# Tuning a nanobody against a T9SS type B sorting domain

The target is a T9SS type B sorting domain-containing protein from Flavobacteriaceae, possibly just one domain of it.

Target sequence: MVVEDENGCTAEAQINMEFIDIEIPNFFTPNDDGDNDTWVPENLEGFPRARVEVFDRYGRIITQFGHKGEWDGTYNGSLLPTGDYWYTITLDGGRQFVGNVTLYR

Starting nanobody: EVQLVESGGGLVQAGESLRLSCAASGSTIIDEAVGWYRQPPGKQREGVAAIMPNGLELYAESVKGRFAISKANAKNTVYLQMNSLRPEDTAVYYCKVEIDRREYWGQGTQVTVSS

Predicted structure:
């Protein structure tokens, strides 16, 4: 059962859905201080079939995750060094983004 | 000092091709991950393609099948072949590399595709 007013929620939700897209952070600082400790595109959870892949500077796969996942800057439990890591993000409907994210330690 | 210089941009009609070049001096880029990015008018910069040292090529979906990234080892240059250009490909195109934990960007080359 819907617990919110359809008119108010629908209007605001339609506006938000028209403008809610992922936002891709270009860095993170996995130092366990509570800020930017993981990397995940913002609003990724709104895309149930999303797939994220992260590669190191040599092109080797580091991690992959879906819409509820994130990356903590490790590979097989080992801390990865400061530097650029490359990604693909594939969303519903086949949209795919590529780029890099900087890990700072 | 490391410098990257993009070239090959210009004004073309939809459906035509351009080849962009990213020539590096001051360090080799052939053994590095190299990316192409673009900034369309009034929009944020977005990733277009990348080539990794192990040969992996990454492409944004909007350019897959139309653009091809490659490198010329002897010229210390990375290329972006852009085929079947569309007006939405209009942007300033930049190349980027990380060397010794520092990012280097070129100054950009304008690509304008008229309908």
């Amino acid at each position: 059962m819907v617990v919110e007013d359809e008119n108010g929620c629908t209007a605001e939700a339609q506006i938000n859905m028209e403008f809610i897209d992922i936002e891709i952070p270009n860095f993170f600082t996995p130092n366990d201080d509570g800020d930017n400790d993981t990397w995940v595109p913002e609003n990724l959870e709104g895309f149930p079939r999303a797939r994220v892949e992260v590669f190191d500077r040599y092109g080797r796969i580091i991690t992959q995750f879906g819409h509820k996942g994130e990356w903590d800057g490790t590979y097989n439990g080992s801390l990865l060094p400061t530097g650029d890591y490359w990604y693909t993000i594939t969303l519903d409907g086949g949209r795919q983004f590529v780029g890099n994210v900087t890990l700072y330690r | 000092e490391v410098q990257l210089v993009e070239s090959g941009g210009g004004l073309v009609q939809a459906g035509e091709s351009l080849r962009l070049s990213c020539a590096a001096s001051g360090s080799t880029i052939i053994d590095e991950a190299v990316g192409w990015y673009r900034q369309p008018p009034g929009k944020q910069r977005e990733g277009v393609a990348a080539i990794m040292p192990n040969g992996l090529e990454l492409y944004a979906e909007s350019v897959k099948g139309r653009f091809a990234i490659s490198k010329a080892n002897a010229k210390n240059t990375v290329y972006l072949q852009m085929n079947s250009l569309r007006p939405e490909d209009t942007a300033v195109y930049y190349c980027k590399v990380e060397i010794d934990r520092r990012e280097y960007w070129g100054q950009g080359t304008q690509v304008t595709v008229s309908s």

The site is a face of target strands carrying F55, D84, W86, V98 and N100, beside a loop containing R57, Y58 and G59. Numbering runs sequentially along each chain, not by an antibody scheme.

None of these binders has been made or tested: structures and outcomes alike are computed. Each candidate is built on, and compared with, the parent sequence, meaning the best design so far.

## K96Y+E103S

In CDR3, K96 forms a salt bridge with target D84, while E103 hydrogen-bonds to target N100 and T102 but holds its negative charge near D84. The pair is predicted to benefit binding, and this becomes the parent sequence.

Y96 hydrogen-bonds to target D84 and N100 and lies against W86; S103 makes no lasting contact. Aromatic packing, reduced repulsion or both could explain the gain.

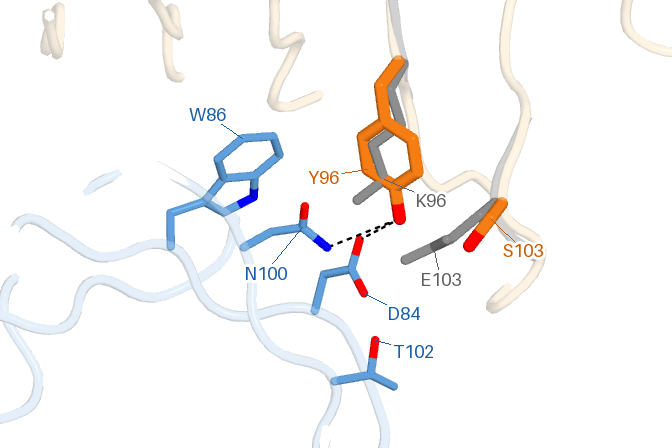
K96Y+E103S, with old side chains gray, new ones orange, and target D84, W86, N100 and T102 blue. Throughout, dashed lines are the polar contacts of just the one model drawn; the text goes by what most predictions agree on, which may be fewer bonds.

## N54Y+L58S

In CDR2, N54 hydrogen-bonds to the target backbone at Y58 and G59, and binder L58 covers target F55, T88 and V98. Binding probably deteriorates sharply.

No reliable complex emerges. Tyrosine may fit the loop poorly, and serine may leave the hydrophobic patch uncovered.

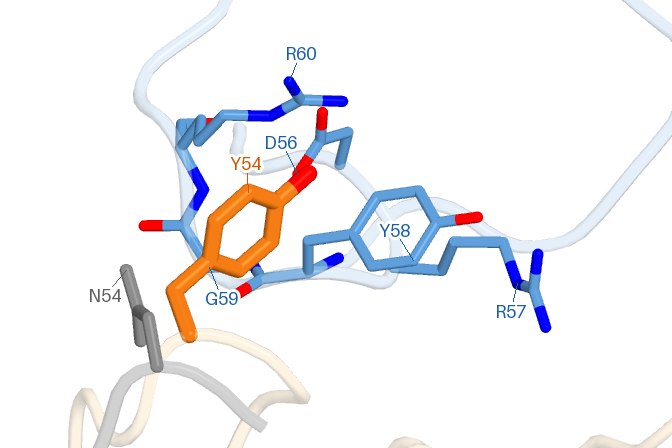
N54Y, overlaid on the parent's pose, beside target R57, Y58 and G59.

## A50L+R101Y

A50 in CDR2 rests on target W86, and R101 in CDR3 grazes target T82. Predicted affinity falls steeply.

L50 reaches target W86 and G99, and Y101 meets T82, but binder N54 loses hydrogen bonds to the target loop. Added bulk may shift the binder, gaining local contacts at that loop's expense.

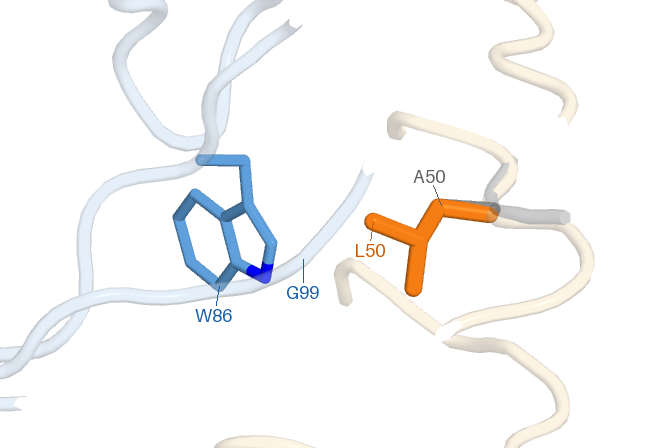
A50L with target W86 and G99.

## D31N+S103Q

Neither D31 in CDR1 nor S103 in CDR3 touches the target consistently. These replacements are predicted to help binding, and both are carried forward.

Q103 hydrogen-bonds to target T102, as the original glutamate does, but without a negative charge near D84. That is a plausible reason, although N31, still without steady contact, also removes a charge.

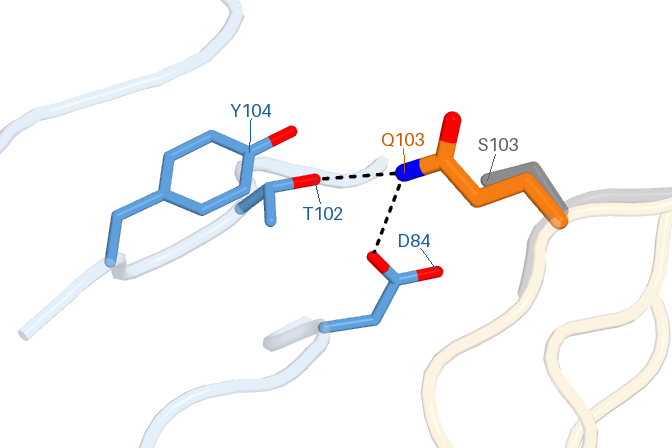
S103Q with target D84, T102 and Y104.

## L58R+Y96R

Binder L58 covers the patch around target F55, while Y96 engages target D84, W86 and N100. Binding probably becomes much weaker.

The binder cannot be placed with confidence. Arginine could in principle pair with D84, but putting two charges against partly hydrophobic surfaces may cost more.

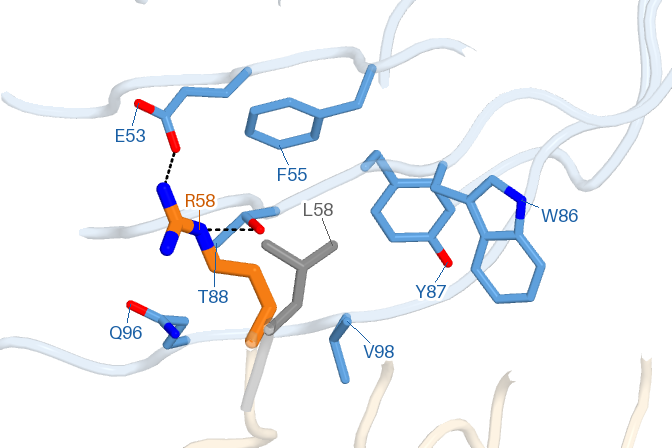
L58R among target F55, T88 and V98.

## A33D+Y96K

A33 in CDR1 and Y96 in CDR3 both lean on target W86. Modelled affinity drops greatly, with no dependable binding geometry.

The starting design accommodates K96, so a carboxylate beside the target's indole ring is suspect, though its effect is not isolated.

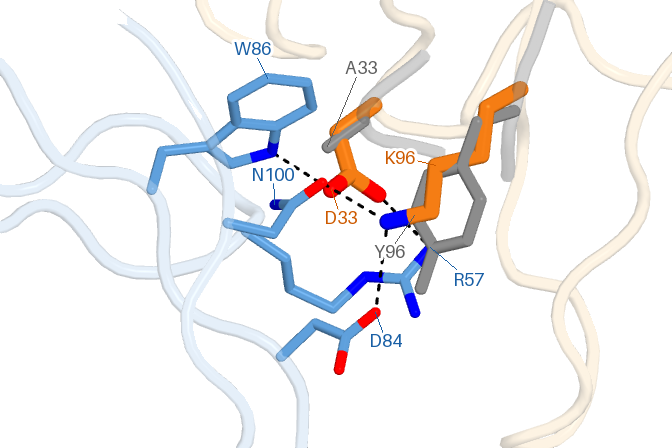
A33D+Y96K with target R57, D84, W86 and N100.

## E32Q+A33I

In CDR1, E32 forms a salt bridge with target R57, and A33 touches target W86. The combination is predicted to be very detrimental.

The complex is uncertain. Glutamine gives up the charge pairing, and branched isoleucine may not fit alanine's space.

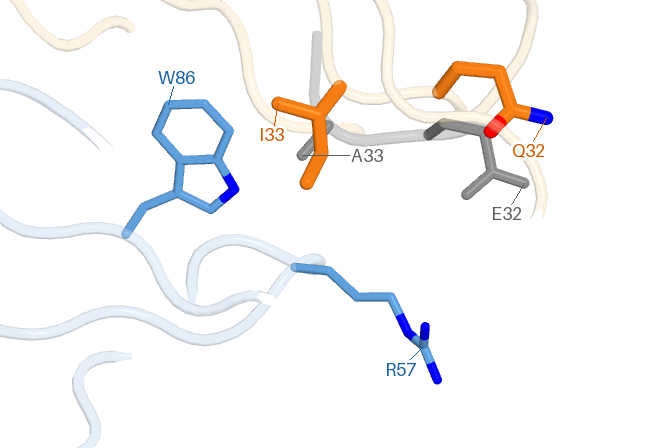
E32Q+A33I with target R57 and W86.

## Y96K+Q103R

Binder Y96 contacts target D84, W86 and N100, and Q103 bonds to target T102. Binding probably worsens considerably.

K96 pairs with target D84 and bonds to N100 but misses W86, while R103 only brushes the surface. Framework Y37 also loses its W86 contact. The restored salt bridge apparently cannot cover these losses.

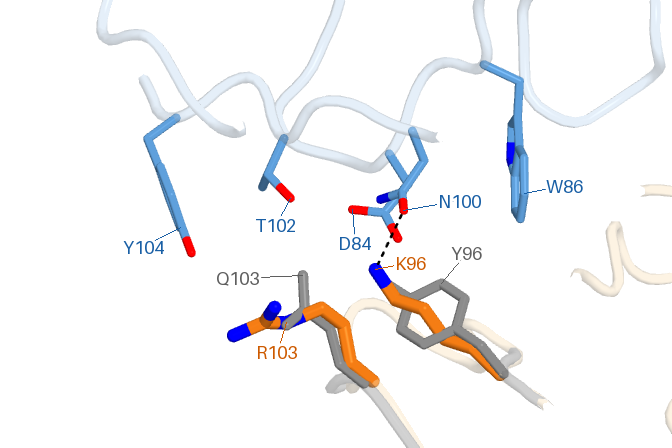
Y96K+Q103R with target D84, W86, N100, T102 and Y104.

## A33K+Y59E

Binder A33 sits against target W86, and Y59 in CDR2 makes a backbone hydrogen bond to target Q96. Expected affinity is far lower.

No convincing arrangement is found. Lysine may crowd W86, while glutamate could unsettle the CDR2 backbone.

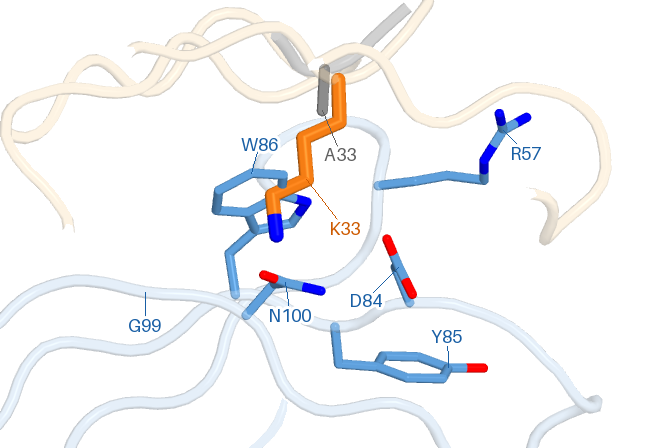
A33K, overlaid on the parent's pose, near target R57, D84 and W86.

## L56F+Y96N

L56 in CDR2 touches target F55 and G59, while binder Y96 spans target D84, W86 and N100. Together the replacements are predicted to harm binding severely.

The interface is unresolved. Asparagine may be too short to stand in for tyrosine, and phenylalanine could crowd the loop.

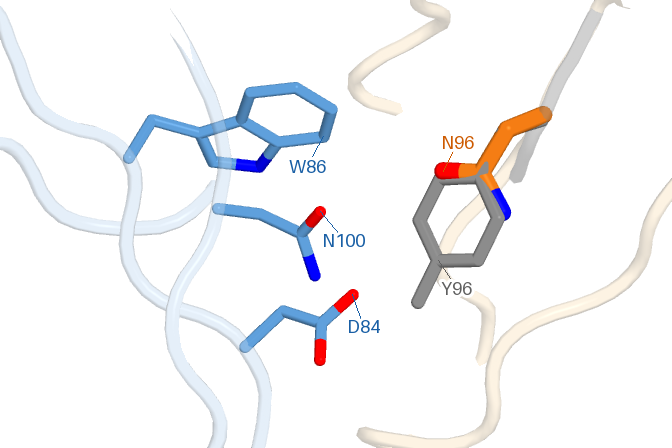
Y96N, overlaid on the parent's pose, with target D84, W86 and N100.

## A50D+Y96F

Binder A50 and Y96 both contact target W86, and Y96 also bonds to D84 and N100. Binding probably suffers badly.

There is no trustworthy complex to inspect. Phenylalanine lacks the hydrogen-bonding hydroxyl, but burying aspartate could be costly too, so this does not prove the hydroxyl essential.

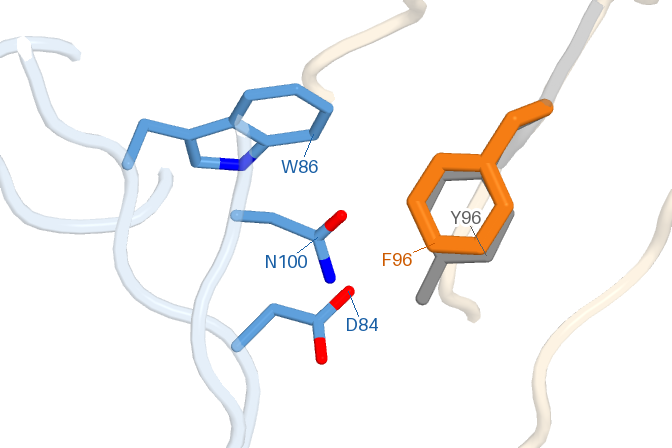
Y96F, overlaid on the parent's pose, with target D84, W86 and N100.

## Y59N+Y96W

Binder Y59 holds target Q96 through a backbone bond, and Y96 sits among target D84, W86 and N100. Computed affinity decreases markedly.

The binder's placement is unclear. Tryptophan may be too large here, or asparagine may support CDR2 less well than an aromatic ring.

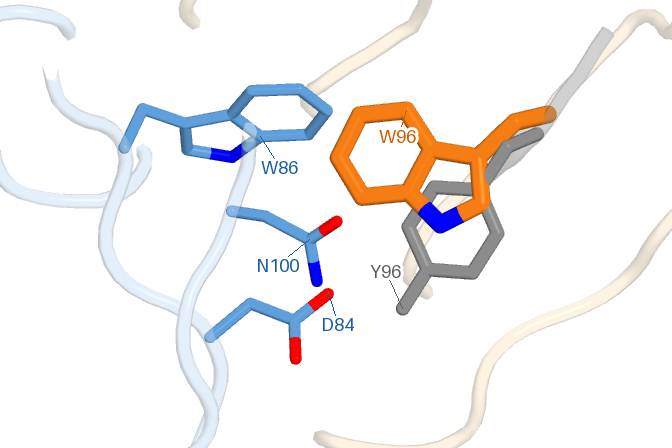
Y96W, overlaid on the parent's pose, with target D84, W86 and N100.

## L56N+Y59W

Binder L56 lies against target F55 and G59, and Y59 bonds to target Q96. The pair is predicted to be roughly neutral for binding, so the parent sequence stays.

N56 trades packing for a hydrogen bond to the target G59 backbone, and binder M52 gains contact with target R57. W59 keeps its backbone bond. The gains and losses may simply balance.

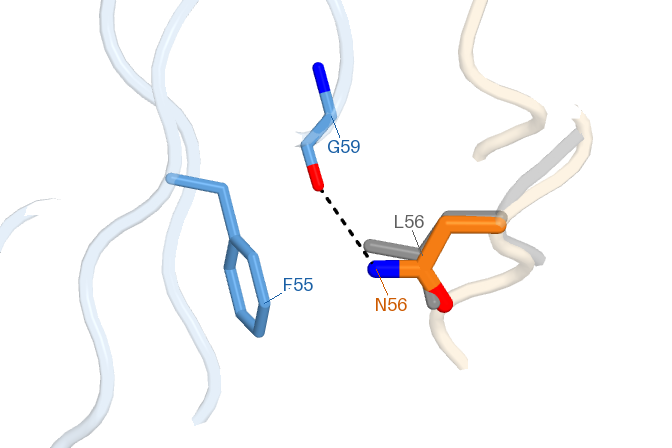
L56N with target F55 and G59.

## T28S+P53V

T28 in CDR1 has no stable target contact, and P53 in CDR2 touches target Y58. Binding probably improves, and both replacements enter the parent sequence.

V53 contacts target R57 and Y58 and forms a backbone-to-backbone hydrogen bond with R57. Binder A33 and M52 also reach R57, although some G59 contacts disappear. Valine has the backbone NH that proline lacks, a likely explanation, but S28, despite making no steady contact, cannot be excluded.

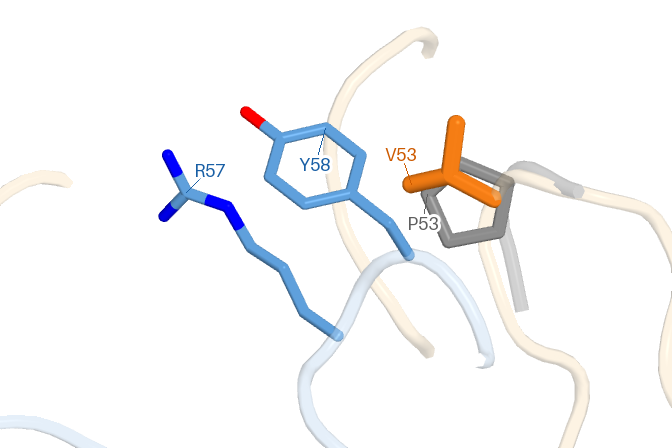
P53V with target R57 and Y58.

## G35Y+L56R

G35 in CDR1 just reaches target W86, and binder L56 rests on target F55. Predicted affinity declines dramatically.

No well-defined complex results. Tyrosine may have no room in glycine's place, and arginine may suit the F55 surface poorly.

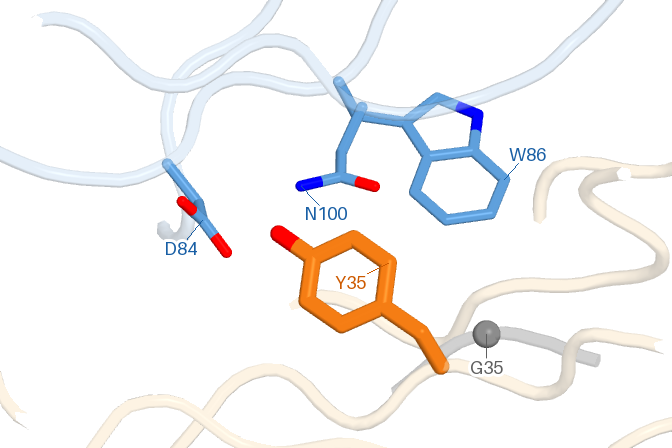
G35Y with target D84, W86 and N100.

## M52Q+R101I

M52 in CDR2 bridges target R57, G59 and W86, while binder R101 contacts target T82. This candidate is predicted to bind far more weakly.

Its contacts are too uncertain to show why. Polar glutamine may be a poor substitute for methionine between the loop and the tryptophan.

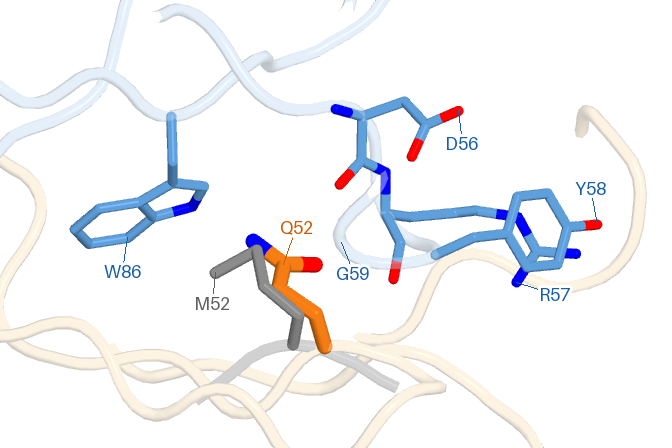
M52Q with target R57, G59 and W86.

## What this target wants from a binder

The best design carries T28S+D31N+P53V+K96Y+E103Q. It is predicted to bind far better than the start, with a confidently modelled interface.

Final sequence: EVQLVESGGGLVQAGESLRLSCAASGSSIINEAVGWYRQPPGKQREGVAAIMVNGLELYAESVKGRFAISKANAKNTVYLQMNSLRPEDTAVYYCYVEIDRRQYWGQGTQVTVSS

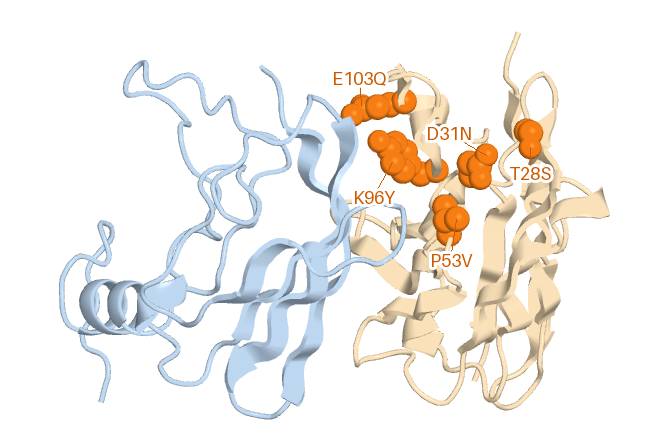
The final complex, with the target pale blue, the binder pale orange and side chains that differ from the start as orange spheres.

The predictions favor surrounding target W86 with small binder residues at A33, G35 and A50, plus the larger Y37, M52 and Y96. Near target D84, N100 and T102, they favor tyrosine at binder position 96, offering both a ring and a hydroxyl, and neutral glutamine at 103.

At the target's R57 loop, the favored binder has acidic E32 for a salt bridge, with V53 and N54 making backbone hydrogen bonds. Hydrophobic binder L58 covers target F55, T88 and V98. Binder positions 56 and 59 show some latitude, accepting asparagine and tryptophan together.

The predictions argue against bulk or charge at the small positions around W86, polar replacements for binder M52 or L58, and giving up Y96. Every candidate changes two residues, so these preferences for single positions remain inferences.